Mutational analysis of a nanobody designed against an S1 motif domain

A phenylalanine on a β-strand, its ring available to a partner, marked the site studied on the S1 motif domain of polyribonucleotide nucleotidyltransferase from Thermosipho melanesiensis. The binder was a nanobody of 125 residues.

Target sequence: GDMFEGKITRIEPYGLFVELMPGKIGLAHSSKLGNDSKEFRKKYKVGDVIKVVVVNIDDSGRIQLGKA

Starting nanobody: QVQLVESGGGLVQAGGSLRLSCAASGFTFDDYYMAWFRRAPGKEREFVAAISSSGGSTYYADSVKGRFTISRDHAKNTVSLQMNSLRPEDTAVYYCAAVKYFYGDVRDEKQWDYWGQGTRVTVSA

Computed backbone of the complex, before any changes:
Amino acid sequence: GDMFEGKITRIEPYGLFVELMPGKIGLAHSSKLGNDSKEFRKKYKVGDVIKVVVVNIDDSGRIQLGKA
Amino acid sequence: QVQLVESGGGLVQAGGSLRLSCAASGFTFDDYYMAWFRRAPGKEREFVAAISSSGGSTYYADSVKGRFTISRDHAKNTVSLQMNSLRPEDTAVYYCAAVKYFYGDVRDEKQWDYWGQGTRVTVSA
């Protein structure tokens, strides 16, 4: 549930990798990007800041994000 | 098959320097985050340094910041750790690690999918 302004570090067809703080990176899957789900690759570039919320941290410590 | 092979370990006096190397094969090296961890005698394995797949971001444990430098060579498929101003507490087996789709905390060893066998570094007083 925590909200962050994170920097996009990598863009893939399935989502955005976003650094929340140094060394802590989350994945915002395209399905969690709301209105941007189909066009996010045209809208965002590496280095952009995006507002995200932590949706889940799995058993392996992987951080799943959604758009705030 | 994925293989990570560390080299460059040895015995060095305090204040000295060593350069560790990790040769990677069996995957598309350019797509992977790379890291160094170390295990001192009687202790848990701890994070030392990491470098992003592009090489544009580097991360260091506080205990080595300013003394160690991680780098990668995409032509040779290697990641290196330049260790300067070595101290006896740097004595450990150093391990190379890799992961492709990194999301989590770089410092958490559970985030890293592939590991080398390690190279021993001994720093004498």
């Amino acid at each position: 549930g925590d909200m962050f302004e994170g920097k996009i570090t990598r863009i893939e067809p399935y989502g955005l990798f976003v650094e929340l703080m140094p060394g802590k990176i989350g994945l915002a899957h395209s399905s969690k990007l709301g209105n941007d789900s189909k066009e996010f690759r045209k809208k965002y570039k590496v280095g952009d800041v995006i507002k995200v919320v932590v949706v889940n941290i799995d058993d392996s410590g992987r951080i799943q994000l959604g758009k705030a | 098959q994925v293989q990570l092979v560390e080299s460059g370990g040895g015995l060095v006096q305090a204040g000295g320097s060593l350069r560790l190397s990790c040769a990677a094969s069996g995957f598309t090296f350019d797509d992977y985050y790379m890291a160094w961890f170390r295990r001192a005698p009687g202790k848990e394995r701890e994070f030392v340094a990491a470098i992003s797949s592009s090489g544009g971001s580097t991360y260091y444990a506080d205990s080595v910041k300013g003394r160690f430098t991680i780098s990668r060579d995409h032509a040779k498929n290697t990641v290196s750790l330049q260790m300067n101003s070595l101290r006896p507490e740097d004595t450990a087996v150093y391990y190379c690690a890799a992961v492709k789709y990194f999301y989590g905390d770089v410092r958490d060893e559970k985030q890293w999918d592939y590991w080398g066998q390690g190279t021993r570094v001994t720093v004498s007083a």

All structures, and all judgments of stronger, weaker or unaltered binding, were computed rather than measured. Numbering ran sequentially along each chain, without an antibody scheme. Each candidate was made by mutating the best binder so far, termed the parent. Residues belong to the binder unless assigned to the target.

1. The mutation p.Lys100Glu reversed the charge of a CDR3 residue that only grazed target Arg10. The computed verdict was essentially unchanged binding, and the parent was kept. Glu100 likewise only brushed the arginine, perhaps too loosely for the opposite charges to matter.

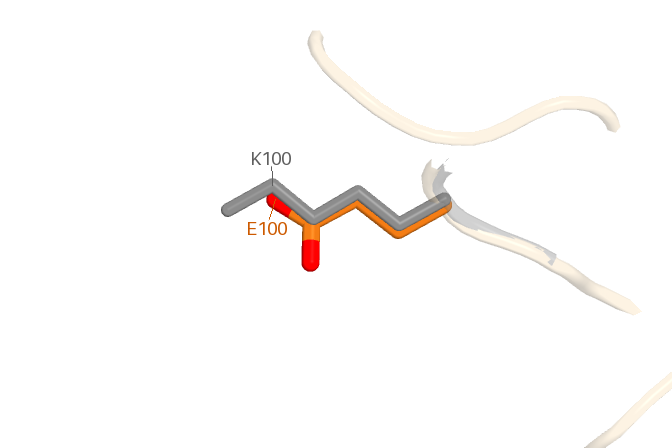
The site of p.Lys100Glu, with the old side chain gray and the new orange; target residues, blue in other close-ups, were too distant to draw. Here and below, any dashes link polar atoms that lie close in one sampled model; a bond that most other predictions lack is treated as absent in the text.

2. In CDR3, p.Asp105Ser replaced an aspartate lying against target Lys24. For predicted binding, this was very harmful, and it was discarded. The complex could not be modelled reliably, but the loss of a negative charge beside the lysine was a plausible cause.

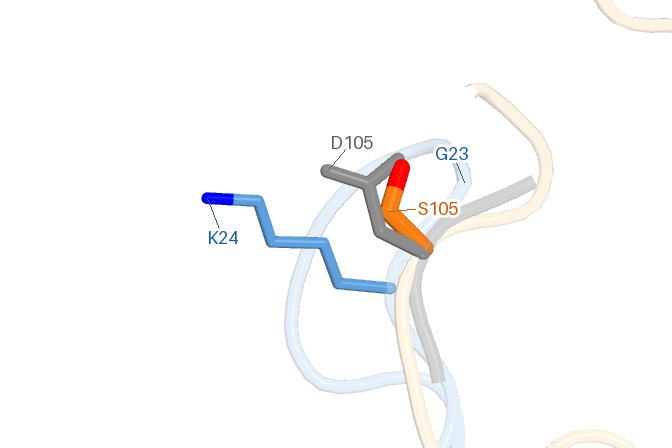
The p.Asp105Ser candidate superimposed on the parent's pose, with target Gly23 and Lys24.

3. The mutation p.Tyr103Glu removed a CDR3 ring that contacted target Phe17, Ile25, Gly26, Leu27, Arg62 and Ile63, all in strands. The binder was predicted to hold the target about as firmly, and the parent stayed. Glu103 retained target Gly26, Leu27 and Arg62, while Tyr101 lost target Tyr14. Attraction to the arginine may have offset the reduced nonpolar contact.

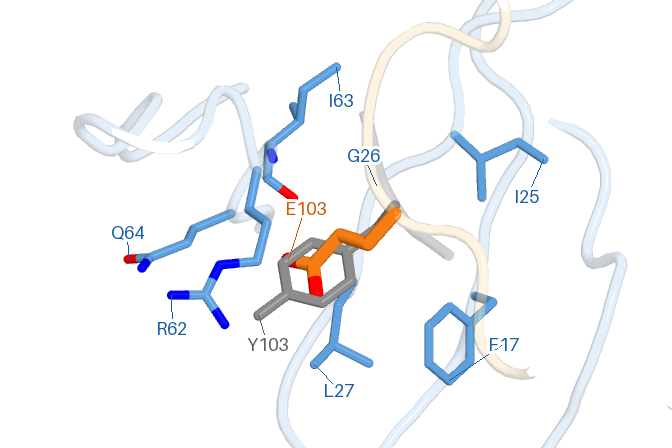
The site of p.Tyr103Glu, with target Phe17, Ile25, Gly26, Leu27, Arg62 and Ile63.

4. This candidate paired p.Tyr33His in CDR1 with p.Gln111His in CDR3. Tyr33 had rested on target Ile25, and Gln111 had hydrogen-bonded to the backbone of target Ser60. Put simply, the modelled binder stuck more tightly, and it became the parent. His33 made no persistent contact, whereas His111 kept the bond and also lay against target Arg62. Tyr103 gained hydrogen bonds to target Arg62 and Ile63 but left target Ile25; Lys110 met target Ser60, and Tyr101 lost target Tyr14. Closer engagement around the arginine possibly explained the gain, although this comparison could not separate the mutations.

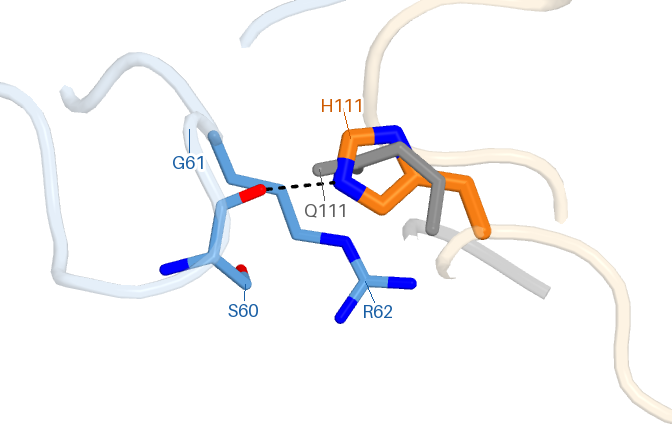
The site of p.Gln111His, with target Ser60, Gly61 and Arg62.

5. The reversion p.His33Tyr replaced the CDR1 histidine, which had no lasting contact with the target. Once it was introduced, the prediction was improvement, and this candidate became the parent. Tyr33 again covered target Ile25, probably because the larger ring suited that aliphatic side chain, and Tyr59 settled against target Glu19. Only p.Gln111His now distinguished the parent from the start, identifying it as the helpful member of the preceding pair.

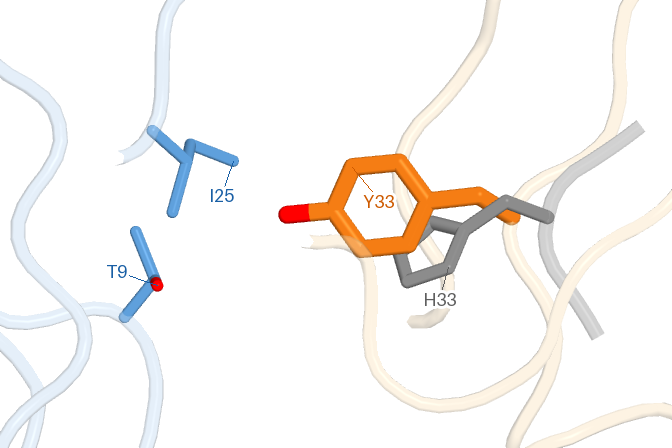
The site of p.His33Tyr, with target Thr9 and Ile25.

6. The CDR3 mutations p.Tyr103Thr, p.Gly104Thr and p.Lys110Ser came together. Tyr103 had occupied the patch around target Phe17, Gly104 had shared a backbone hydrogen bond with target Ile25, and Lys110 had touched target Ser60. The computed verdict was greatly reduced binding, and none was retained. No dependable arrangement emerged. A branched residue replacing glycine might have obstructed backbone pairing, but no single mutation could be blamed.

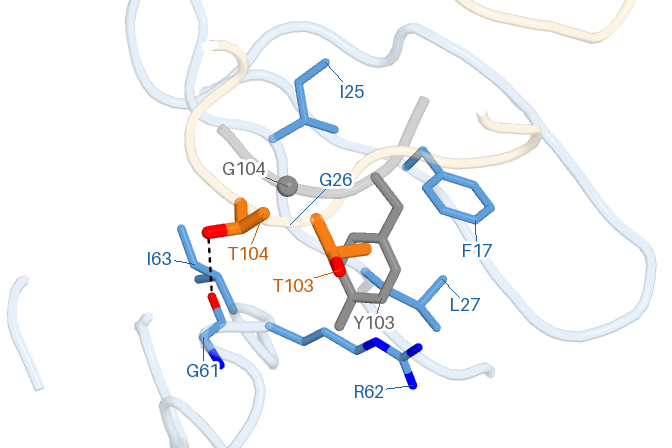
The sites of p.Tyr103Thr and p.Gly104Thr, with target Phe17, Ile25, Leu27 and Arg62.

7. The mutation p.Tyr103Val shortened the residue that covered the target's Phe17 patch and hydrogen-bonded to its Arg62 and Ile63. For modelled binding, it was severely detrimental, and the parent stood. Val103 touched the same residues without those bonds, while Tyr101 reached target Phe17 and His111 reached target Gly61. The missing bonds may have mattered in this parent, although the earlier tolerance of glutamate argued against a strict need for tyrosine.

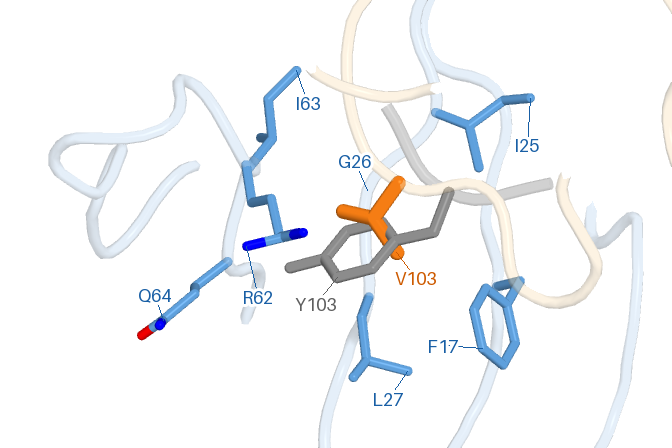
The site of p.Tyr103Val, with target Phe17, Leu27, Arg62 and Ile63.

8. In CDR3, p.Phe102Pro replaced a ring resting on target Ile25. The binder was expected to hold the target less firmly, and the mutation was dropped. Pro102 still touched that isoleucine, but target Arg62 lost both its bond to the Tyr103 backbone and its contact with His111. Proline's restricted backbone may have shifted the neighbouring loop.

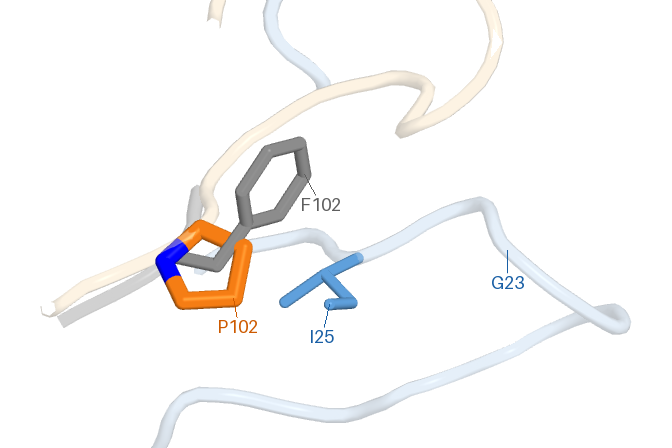
The site of p.Phe102Pro, with target Gly23 and Ile25.

9. This candidate combined p.Lys100Glu, p.Tyr103Val and p.Val106Leu in CDR3. Lys100 had lacked a stable contact, Tyr103 had covered the target's Phe17 patch, and Val106 had lain against target Gly23, bonding backbone to backbone. In short, the binder was predicted to stick more tightly, and it became the parent. Glu100 grazed target Arg10, Val103 covered the patch without tyrosine's hydrogen bonds, and Leu106 preserved valine's interactions. Tyr101 gained target Phe17, while Tyr33 loosened from target Ile25 and His111 lost target Ser60 and Arg62. These contacts did not explain the gain. Since p.Tyr103Val alone had fared badly, its effect apparently depended on its companions.

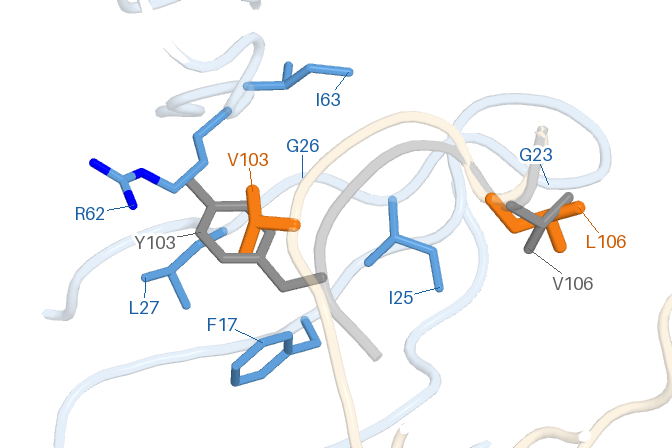
The sites of p.Tyr103Val and p.Val106Leu, with target Phe17, Gly23, Leu27 and Arg62.

10. The reversions p.Val103Tyr and p.Leu106Val accompanied p.Lys110Arg. The outgoing residues had touched, respectively, the target's Phe17 patch, its Gly23 and, faintly, its Ser60. With these introduced, the prediction was no appreciable change, so the parent remained. Tyr103 and His111 recovered their earlier interactions, Val106 kept the backbone bond, and Arg110 hydrogen-bonded to the backbone of target Asp59 and Ser60; Tyr101 left target Phe17. The added bonds brought no evident advantage, possibly because polar groups must give up water to form them.

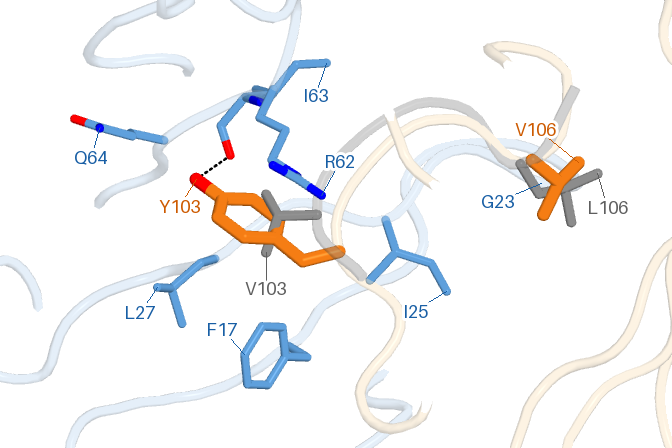
The sites of p.Val103Tyr and p.Leu106Val, with target Phe17, Gly23, Arg62 and Ile63.

11. In CDR2, p.Tyr59Ile was combined with the CDR3 mutation p.Lys110Asn. Tyr59 had hydrogen-bonded to target Glu19 and leaned on target Pro22 and Gly23, while Lys110 had skimmed target Ser60. The computed verdict was much weaker binding, and the pair was rejected. Ile59 retained only the proline contact, and Asn110 had no consistent partner. Losing tyrosine's hydroxyl and reach seemed the likelier cause, though it was not isolated.

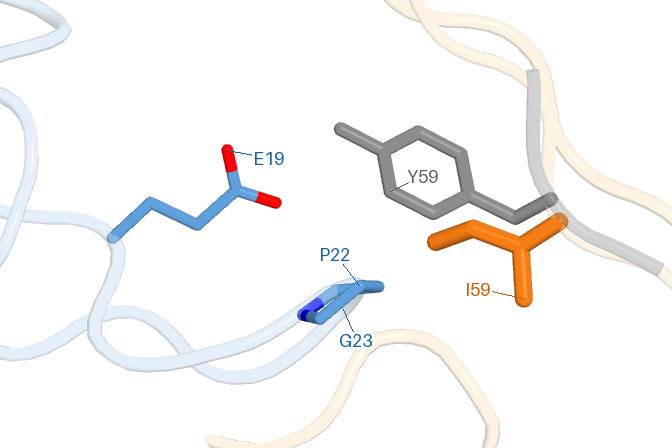
The site of p.Tyr59Ile, with target Glu19, Pro22 and Gly23.

12. The mutations p.Glu100Asp, p.Tyr101Ile and p.Asp105Ser altered CDR3. Glu100 had brushed target Arg10, Tyr101 had contacted target Arg10 and Phe17, and Asp105 had adjoined target Lys24. For predicted binding, the set was very damaging, and it was abandoned. The binder could not be placed with confidence. Ser105 had already been harmful alone, so the other mutations could not be judged.

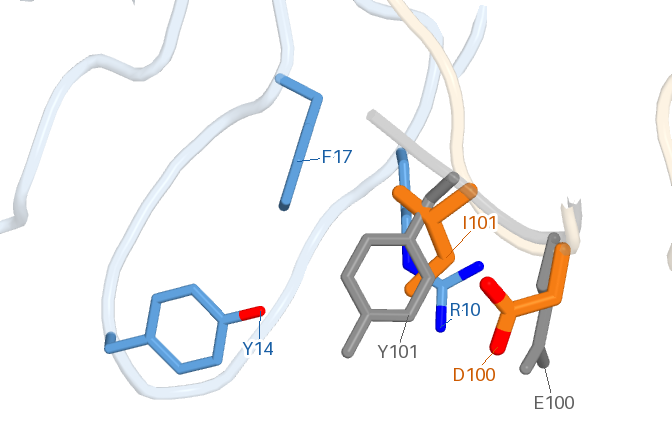
The mutations p.Tyr101Ile and p.Glu100Asp overlaid on the parent's pose, with target Arg10, Tyr14 and Phe17.

13. This candidate carried p.Tyr33Asn and p.Asp105Tyr. Tyr33 had lightly touched target Thr9 and Ile25, and Asp105 had lain beside target Lys24. The binder was computed to hold the target far less firmly, and the parent was kept. Its orientation was uncertain; removal of the charge near the lysine was again a possible cause.

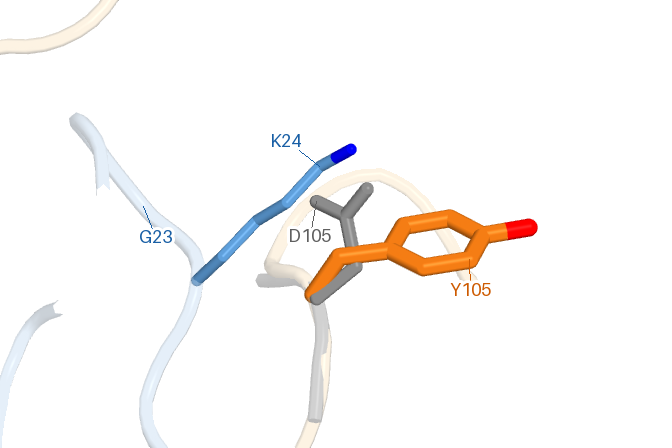
The mutation p.Asp105Tyr superimposed on the parent's pose, with target Gly23 and Lys24.

14. The mutations p.Glu100Asp, p.Tyr101Trp and p.Gly104Asn changed the two residues beside target Arg10 and the glycine bonded to target Ile25. Put simply, the modelled binder stuck far less tightly, and it was set aside. No trustworthy contacts were obtained. As in candidate 6, a side chain at position 104 may have hindered backbone pairing, but the bulkier ring or shorter acid could also have contributed.

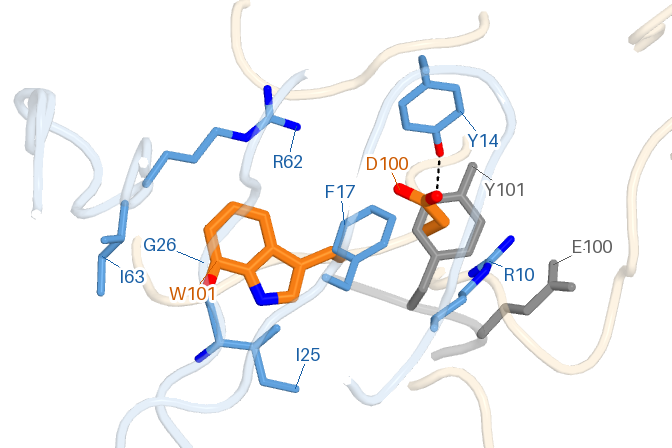
The sites of p.Tyr101Trp and p.Glu100Asp, with target Arg10, Tyr14, Phe17 and Ile25.

15. The pair p.Tyr59Met and p.Arg107Leu replaced the CDR2 tyrosine bonded to target Glu19 and a CDR3 arginine bonded to the backbone of target Pro22. On their introduction, the prediction was severe impairment, and neither was kept. The complex was too uncertain to interpret, but neither new side chain could donate a hydrogen bond, which suggested a cause.

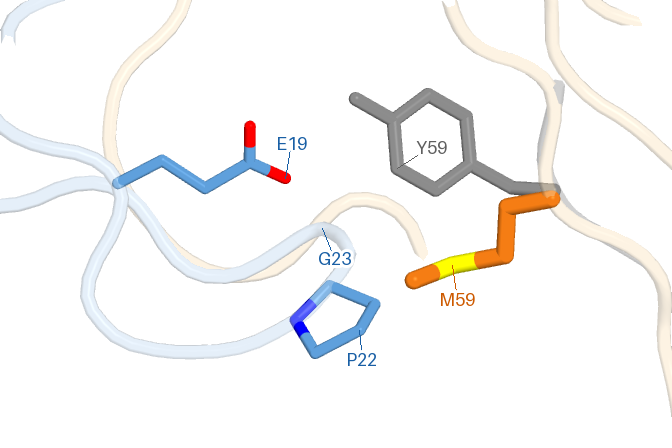
The mutation p.Tyr59Met overlaid on the parent's pose, with target Glu19, Pro22 and Gly23.

16. Here p.Asp105Tyr alone replaced the aspartate next to target Lys24. The computed verdict was sharply reduced binding, and the parent stood. Although no reliable geometry resulted, both small serine and large tyrosine had now fared badly, pointing to lost charge more than to size.

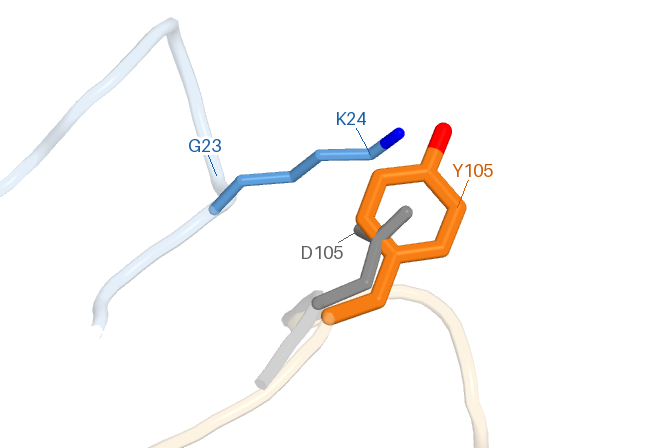
The site of p.Asp105Tyr, with target Gly23 and Lys24.

17. The mutation p.Glu100Trp replaced the glutamate that grazed target Arg10. For expected binding, it was highly unfavourable, and it was discarded. No convincing placement was found. Because flexible lysine and glutamate had been interchangeable at the start, the rigid, bulky indole may have disturbed the loop or its approach to the target.

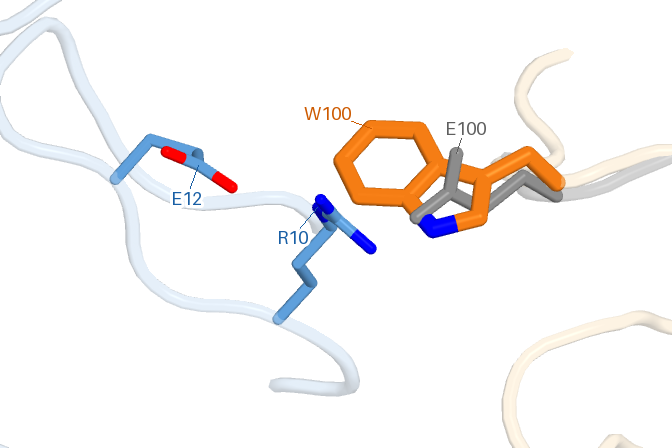
The p.Glu100Trp candidate superimposed on the parent's pose, with target Arg10 and Glu12.

The best design was candidate 9, carrying p.Lys100Glu, p.Tyr103Val, p.Val106Leu and p.Gln111His. Its predicted binding was far better than that of the starting nanobody, and its interface was modelled with moderate confidence.

Final nanobody: QVQLVESGGGLVQAGGSLRLSCAASGFTFDDYYMAWFRRAPGKEREFVAAISSSGGSTYYADSVKGRFTISRDHAKNTVSLQMNSLRPEDTAVYYCAAVEYFVGDLRDEKHWDYWGQGTRVTVSA

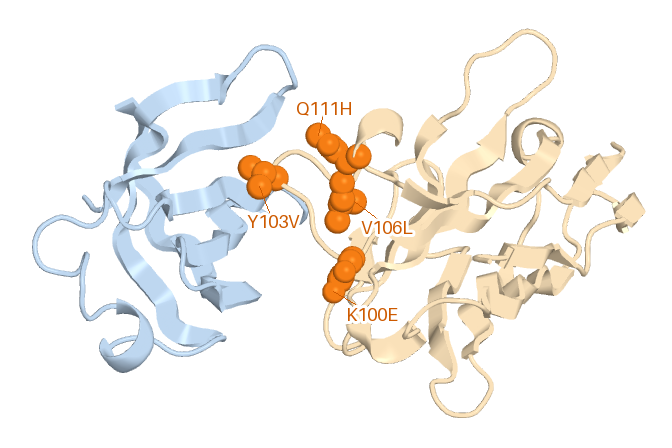
The final complex, with the target pale blue, the binder pale orange and side chains differing from the start as orange spheres.

Overall, the predictions favored a CDR3 that paired its backbone with the target's, through Gly104 to target Ile25 and through leucine or valine at 106 to target Gly23. Around this pairing, they favored Asp105 beside target Lys24 and Phe102 on target Ile25. Position 103 covered the target's Phe17 patch with tyrosine, or with valine when Glu100 and Leu106 accompanied it. His111 helped when introduced, although its contacts did not persist. The best design also kept aromatic Tyr101 against target Arg10 and Phe17, and the hydrogen-bond donors Tyr59 and Arg107 toward target Glu19 and Pro22, respectively; these residues and Gly104 were mutated only in combinations, so their individual importance remained an inference. The predictions argued for preserving them and for avoiding proline at 102, tryptophan at 100 and loss of the acid at 105.